Sequence changes in a minibinder against a TIGR02301 family protein

The target was a TIGR02301 family protein from Alphaproteobacteria, possibly a single domain of it.

Target sequence: MRVHTAAMAVGCLLMAAPAAHAQDAKPYDEQLMRLSEILGAVHYLRELCLANDGQRWRDHMRTLIDAETASAQRKARITRSFNQGYRSYSRTYTTCTPSAQTAIERFMIEAVELTDALVEKAP

Starting binder sequence: MSLTLFLLLIDLFEDIYEVLLKNPKTSDFYVEFIKKAVKVITSFEKLLDQYEKSPLSKEEREEYGKKFEKMFEKFEKEFEKELKKK

Folding the sequences together gives this model.
Amino acid sequence: MRVHTAAMAVGCLLMAAPAAHAQDAKPYDEQLMRLSEILGAVHYLRELCLANDGQRWRDHMRTLIDAETASAQRKARITRSFNQGYRSYSRTYTTCTPSAQTAIERFMIEAVELTDALVEKAP
Amino acid sequence: MSLTLFLLLIDLFEDIYEVLLKNPKTSDFYVEFIKKAVKVITSFEKLLDQYEKSPLSKEEREEYGKKFEKMFEKFEKEFEKELKKK
Repeated sequence: MRVHTAAMAVGCLLMAAPAAHAQDAKPYDEQLMRLSEILGAVHYLRELCLANDGQRWRDHMRTLIDAETASAQRKARITRSFNQGYRSYSRTYTTCTPSAQTAIERFMIEAVELTDALVEKAP
Repeated sequence: MSLTLFLLLIDLFEDIYEVLLKNPKTSDFYVEFIKKAVKVITSFEKLLDQYEKSPLSKEEREEYGKKFEKMFEKFEKEFEKELKKK
């Protein structure tokens, strides 16, 4: 008789489906992914406009990952959201136009609003 | 939400604040941003007050107090400049 048979029945069945949902399911996930996307867009647009921010916005994304997630899957979602924001705006803006600068300001205000919502939904 | 995540959001907010101060488009954006910044900082301080025992050390609370004080001082200076320029 294999010892794994009894242990597998108890352990595996108890954890089968919810582990993936628990790794992804937070009430603020929509806001978190949007914030990550904004950080990516701002990272590109600020660089385009010669703001000399270095890696500041990417570092915020990295710290957000370190603070927020225990799972590789959730880390990957946050990272993909950041990269999507960067790439989407790198295709749209190739020079620092007034509309690019306006977009930066709008993103900054949205990020502030998302931070407020994150606090409300985090308990 | 972990305390570390909340402290990160405050640092992120400070960077956003500096960007908007250095490149203001209109006084309306500037005023609205500062109002929201004050609201977020106030909400953070209310959260800390809900703990029976402070989750931050004396040194950590002093550090964040200095950060908030510097932000409010910068806000006051820039807001007064905007009012005087008209």

All structures and binding effects described here were predicted by computation, and none was measured in a laboratory.

Owing to L5Y+L12G+F33L, the predicted complex weakened sharply, and the starting design remained the current lead. In that design, binder L5 grazed target L64, A67 and E68, binder L12 nestled among target L35, L39, W57 and H60, and binder F33 met target I109. The mutant could not be placed reliably. Glycine would leave the largely hydrophobic pocket around position 12 empty, a plausible cause, although the three changes were not separated.

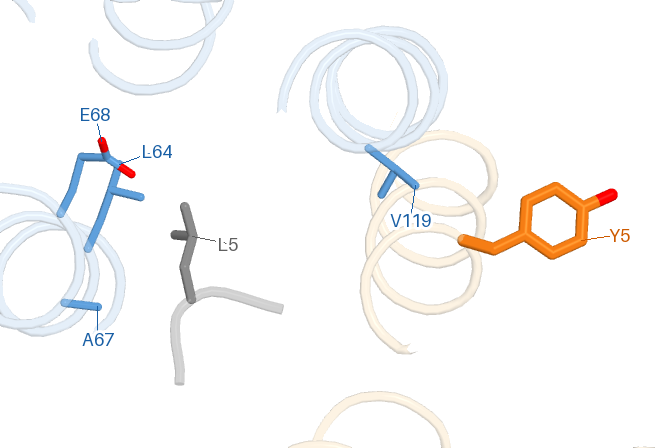
L5Y is overlaid on the earlier design's pose near target L64, A67, E68 and V119, with the old side chain gray, the new one orange and target residues blue. Throughout, dashed lines are the polar contacts of just the one model drawn; only those that persist from model to model count as bonds in the text.

For this binder, L5Y+L20V was predicted to help binding, and the mutant became the current lead. On the binder's first helix, Y5 lay against target L64, A67 and E68 and hydrogen-bonded to E68, where leucine had made only glancing contact. Binder V20 kept target M108 but no longer reached E105. The tyrosine's broad ring and hydroxyl offer a likely explanation, though neither change was tested alone.

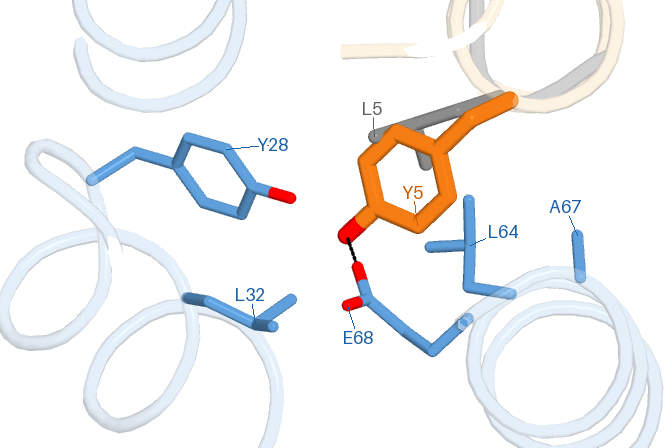
L5Y is shown with target Y28, L32, L64, A67 and E68.

With L12E+D15N+V20L, predicted binding came out far weaker than for the current lead, and no dependable pose emerged. Binder E12 would bring a charge into the hydrophobic pocket, while neutral N15 could not keep the salt bridge from binder D15 to target R56. Either could have been costly. V20L merely restored the starting residue beside target M108.

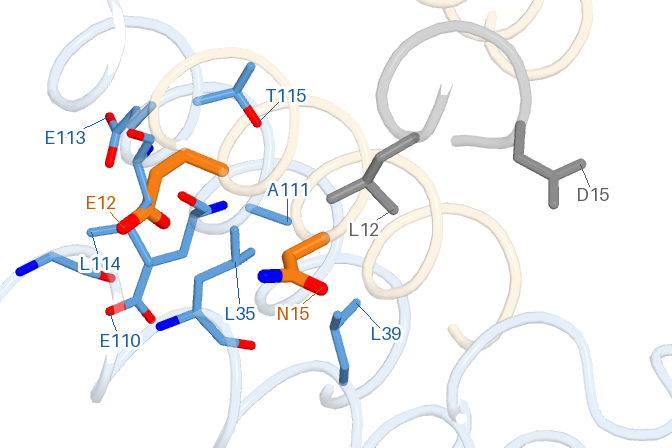
L12E and D15N are overlaid on the earlier design's pose, with target Q31, L35, L39, E110, A111, E113, L114 and T115.

Owing to L12W+K36H, the modelled complex weakened greatly, leaving the binder's position uncertain. Tryptophan may have been too bulky for the space that binder L12 filled. On the second helix, binder K36 had touched target I109 and formed a salt bridge with E113, which a shorter, mostly neutral histidine would be unlikely to preserve.

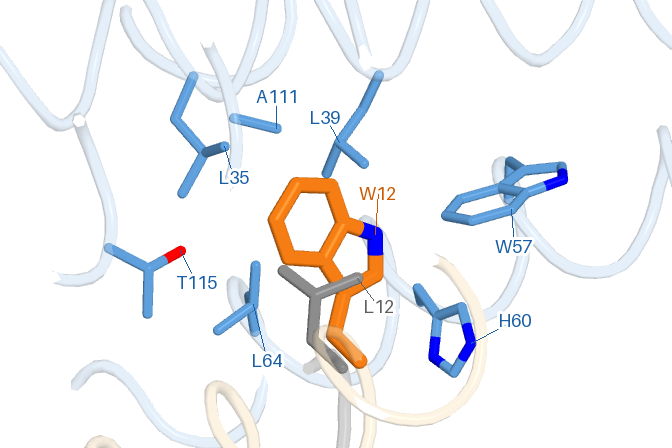
L12W is shown with target L35, L39, W57, H60, L64, A111 and T115.

For this binder, D15Y+K25N was predicted to hinder binding severely. Binder D15 had paired with target R56, touched W57 and hydrogen-bonded to H60. Y15 instead lay against target R46, W57 and M108, and the whole binder shifted. In the binder's loop, N25 lost the salt bridge that lysine had made with target E105. Removing two charge pairs probably cost more than the new ring contacts returned.

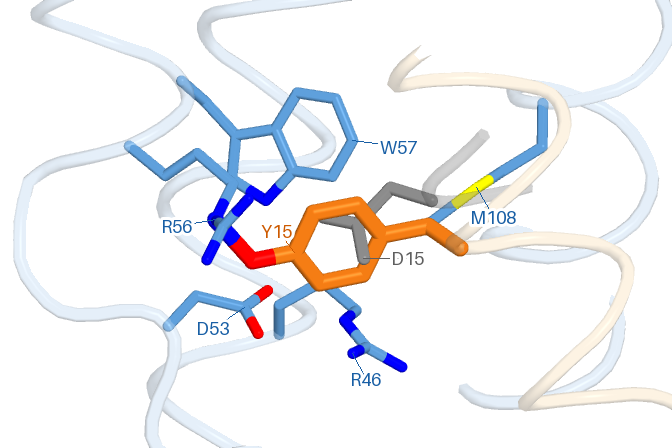
D15Y is shown with target R46, D53, R56, W57 and M108, the old binder overlaid on the new pose.

With L12Q, computed binding came out far weaker than for the current lead, and the binder had no credible placement. This single change isolated position 12. Glutamine is close to leucine in size but polar, so the pocket of target L35, L39, W57 and H60 appeared to need a hydrophobic occupant. A poor fit here could also account for the glycine, glutamate and tryptophan mutants.

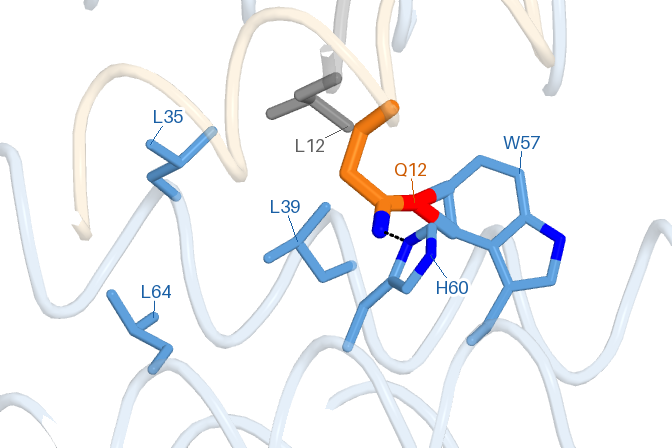
L12Q is shown with target L35, L39, W57, H60 and L64.

Owing to F6L, the predicted complex strengthened, and this mutant became the current lead. Binder F6 had rested against target V119, whereas L6 only brushed it. The contacts did not explain the gain, though a smaller side chain may have fitted this edge more easily.

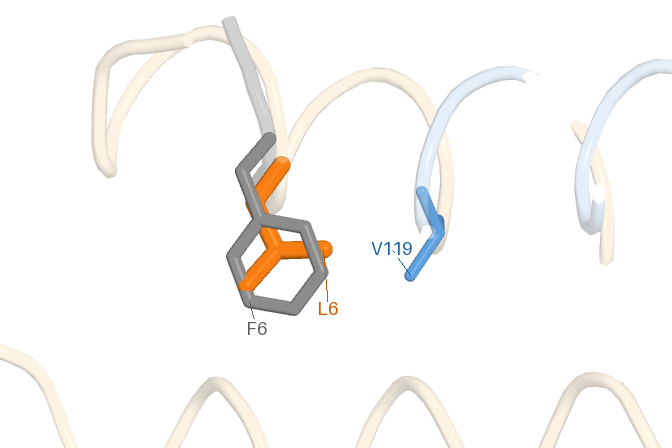
F6L is shown beside target V119.

For this binder, K25R was predicted to be roughly binding-neutral and was not retained. Both lysine and arginine reached from the binder's loop to target E105, consistent with either long, positive side chain suiting that acidic neighbor.

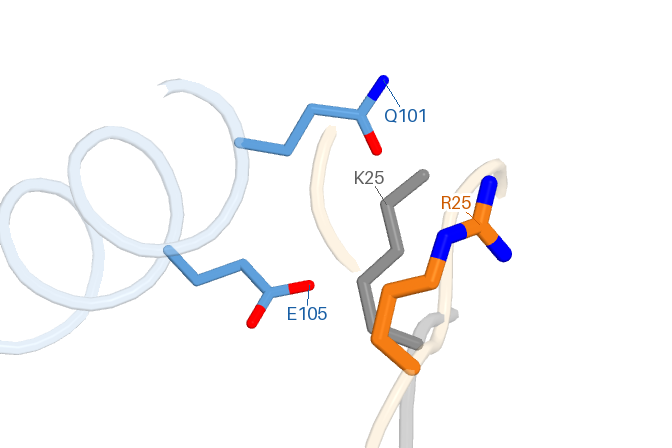
K25R is shown with target Q101 and E105.

With M1E, predicted binding came out much weaker than for the current lead. Binder M1 had lain against target L118 and A122, but E1 left that patch and only skimmed target T69. A new hydrogen bond from binder S2 to the backbone of target P123 did not compensate. The patch seemed to prefer a nonpolar side chain, even at the binder's terminus.

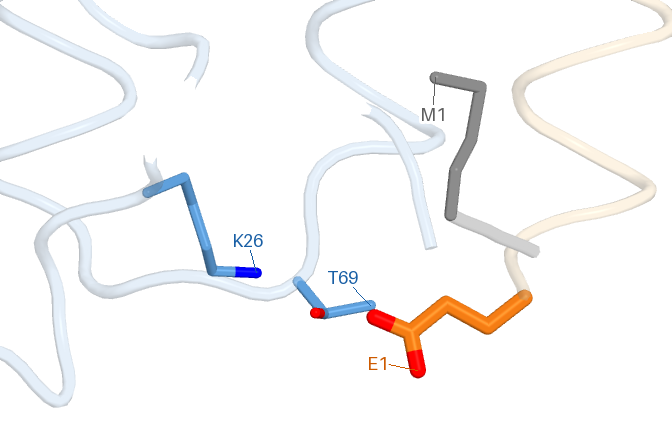
M1E is shown with target K26 and T69, the old binder overlaid on the new pose.

Owing to L8F+F13L+F29Y, the computed complex weakened substantially. Binder F8 added target L35 and H60 to leucine's contacts with T63 and L64, binder L13 still met target V112, and binder Y29 kept target I109 but lost E105. Elsewhere, binder L9, L12 and E32 lost touch with target L64, L39 and I109, respectively. The larger ring at position 8 may have disturbed its neighbors, but its effect was not isolated.

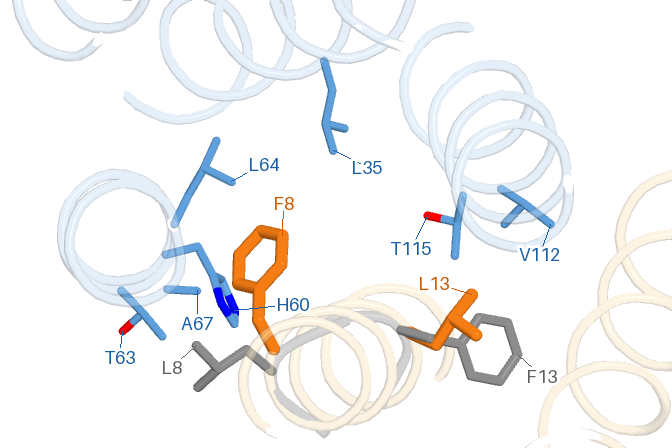
L8F and F13L are shown with target L35, H60, T63, L64, A67, V112 and T115.

For this binder, F13A was predicted to hinder binding greatly. Binder F13 had covered target V112, whereas alanine made only a faint contact with T115. Binder F44 also lost target T115 and V119, suggesting that the ring at position 13 supported the surrounding hydrophobic packing as well as making its own contact.

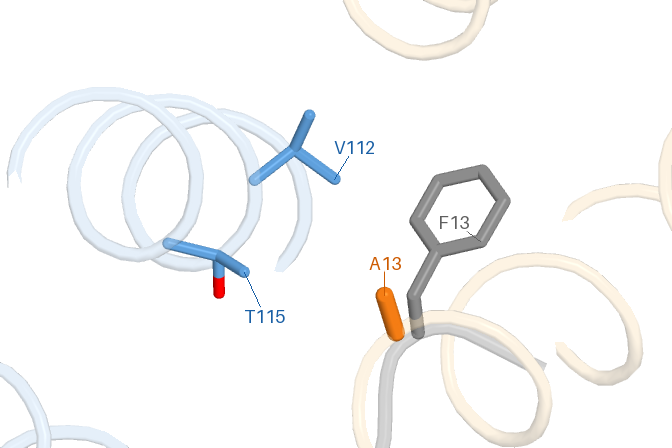
F13A is shown with target V112 and T115.

With Y5D, modelled binding came out far weaker than for the current lead, and no trustworthy pose was found. Aspartate would offer little surface to target L64 and A67 and would put a negative charge near E68, the tyrosine's hydrogen-bond partner. This supported the value of a large, uncharged residue at binder position 5.

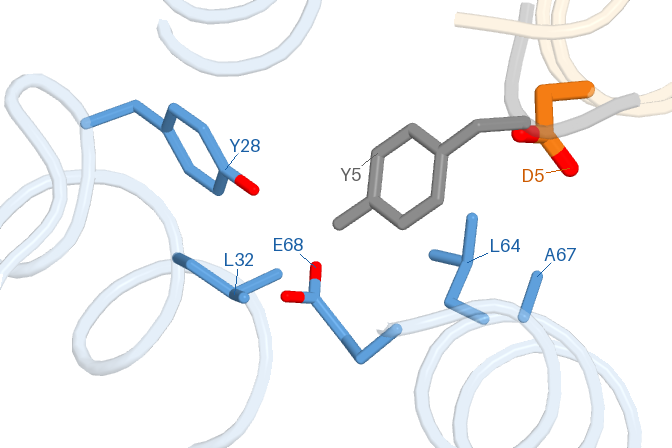
Y5D is overlaid on the earlier design's pose near target Y28, L32, L64, A67 and E68.

Owing to L6R+F29M+K36R, the predicted complex weakened sharply. Binder R6 gained hydrogen bonds to the backbone of target V119 and A122, and binder M29 still met target E105 and I109. Binder R36 kept the salt bridge with target E113 but lost V112, while binder V40 lost target V112 and T115. Looser packing along the second helix may have outweighed the new bonds, though no single change could be blamed.

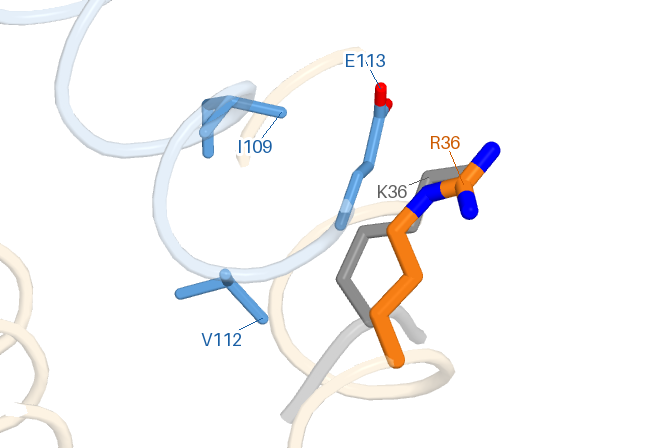
K36R is shown with target I109, V112 and E113.

For this binder, V19Y+K58P+E73K was predicted to help binding, and the mutant became the current lead. Binder Y19 kept valine's contacts with target R46 and M108 and exchanged W57 for I104. An aromatic ring plausibly suited this mix of arginine and nonpolar side chains. Positions 58 and 73, in the binder's third helix, had no lasting target contact before or after, but indirect contributions could not be excluded.

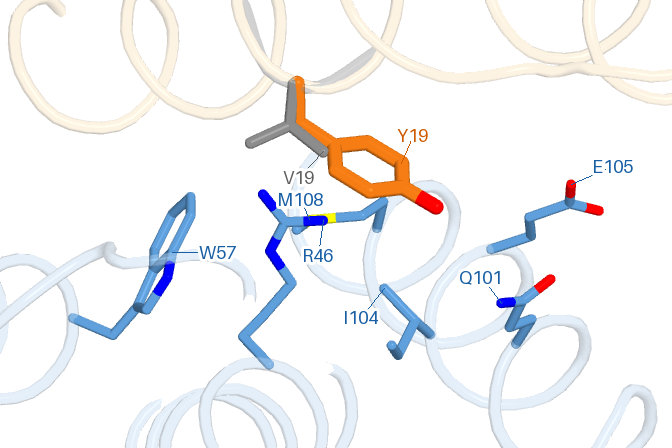
V19Y is shown with target R46, W57, Q101, I104, E105 and M108.

With F13L, predicted binding came out weaker than for the current lead. Binder L13 touched target V112 and T115, and binder K39 gained a salt bridge with target E120, but binder K36 lost target V112. The penalty was smaller than alanine had incurred in an earlier lead, consistent with leucine replacing only part of the ring's hydrophobic bulk.

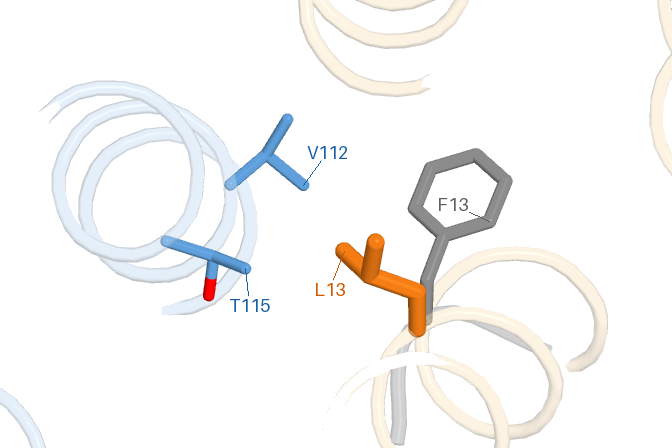
F13L is shown with target V112 and T115.

Owing to T4M, the modelled complex weakened greatly, and the binder could not be positioned with confidence. Binder T4 had made no persistent target contact in the current lead, so lost contacts did not explain the result.

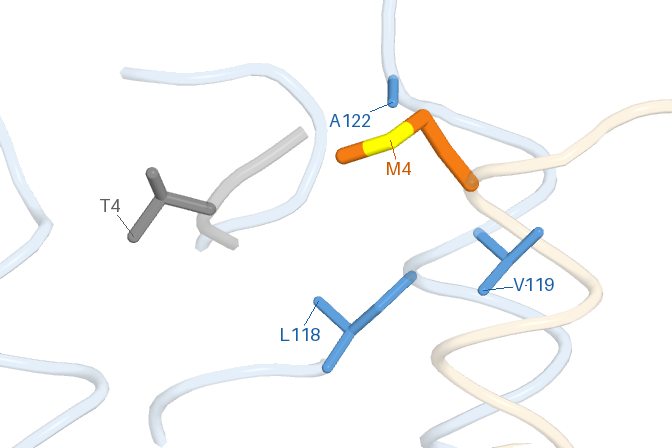
T4M is overlaid on the earlier design's pose near target L118, V119 and A122.

The best design overall carried L5Y+F6L+V19Y+L20V+K58P+E73K. It had a confidently modelled interface and was predicted to bind far better than the starting design.

Final binder sequence: MSLTYLLLLIDLFEDIYEYVLKNPKTSDFYVEFIKKAVKVITSFEKLLDQYEKSPLSPEEREEYGKKFEKMFKKFEKEFEKELKKK

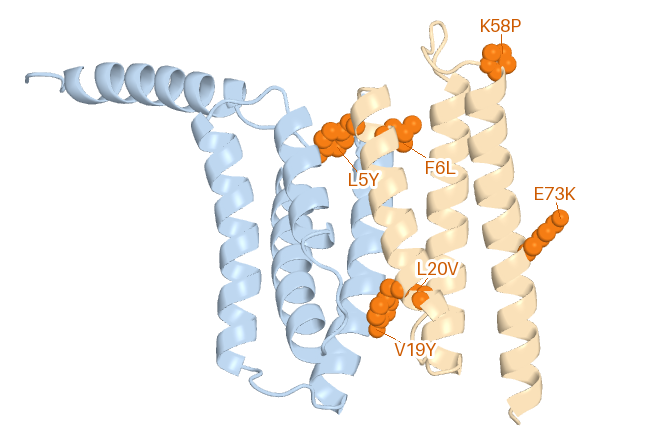
The whole final complex is shown with the target pale blue, the binder pale orange and side chains that differ from the start as orange spheres.

The predictions favored a closely fitted hydrophobic face on the binder's first helix. Its clearest requirements were leucine at position 12, among target L35, L39, W57 and H60, and phenylalanine at 13, over target V112. They also favored tyrosine at 5 beside target L64, A67 and E68, methionine at 1 near target A122, and leucine over phenylalanine at 6. Tyrosine at 19, against target R46, I104 and M108, was supported only as part of a combination.

Around this face, the best model paired binder D15, K36 and K39 with target R56, E113 and D116, respectively, while binder F29, F33, V40 and F44 lined the target helix from I109 to V119. Binder position 25 accepted lysine or arginine. The predictions argued against polar residues at 12, acidic residues at 1 or 5, smaller side chains at 13 and methionine at 4. Less directly, they disfavored glycine or tryptophan at 12 and removal of the salt bridges from 15 and 36.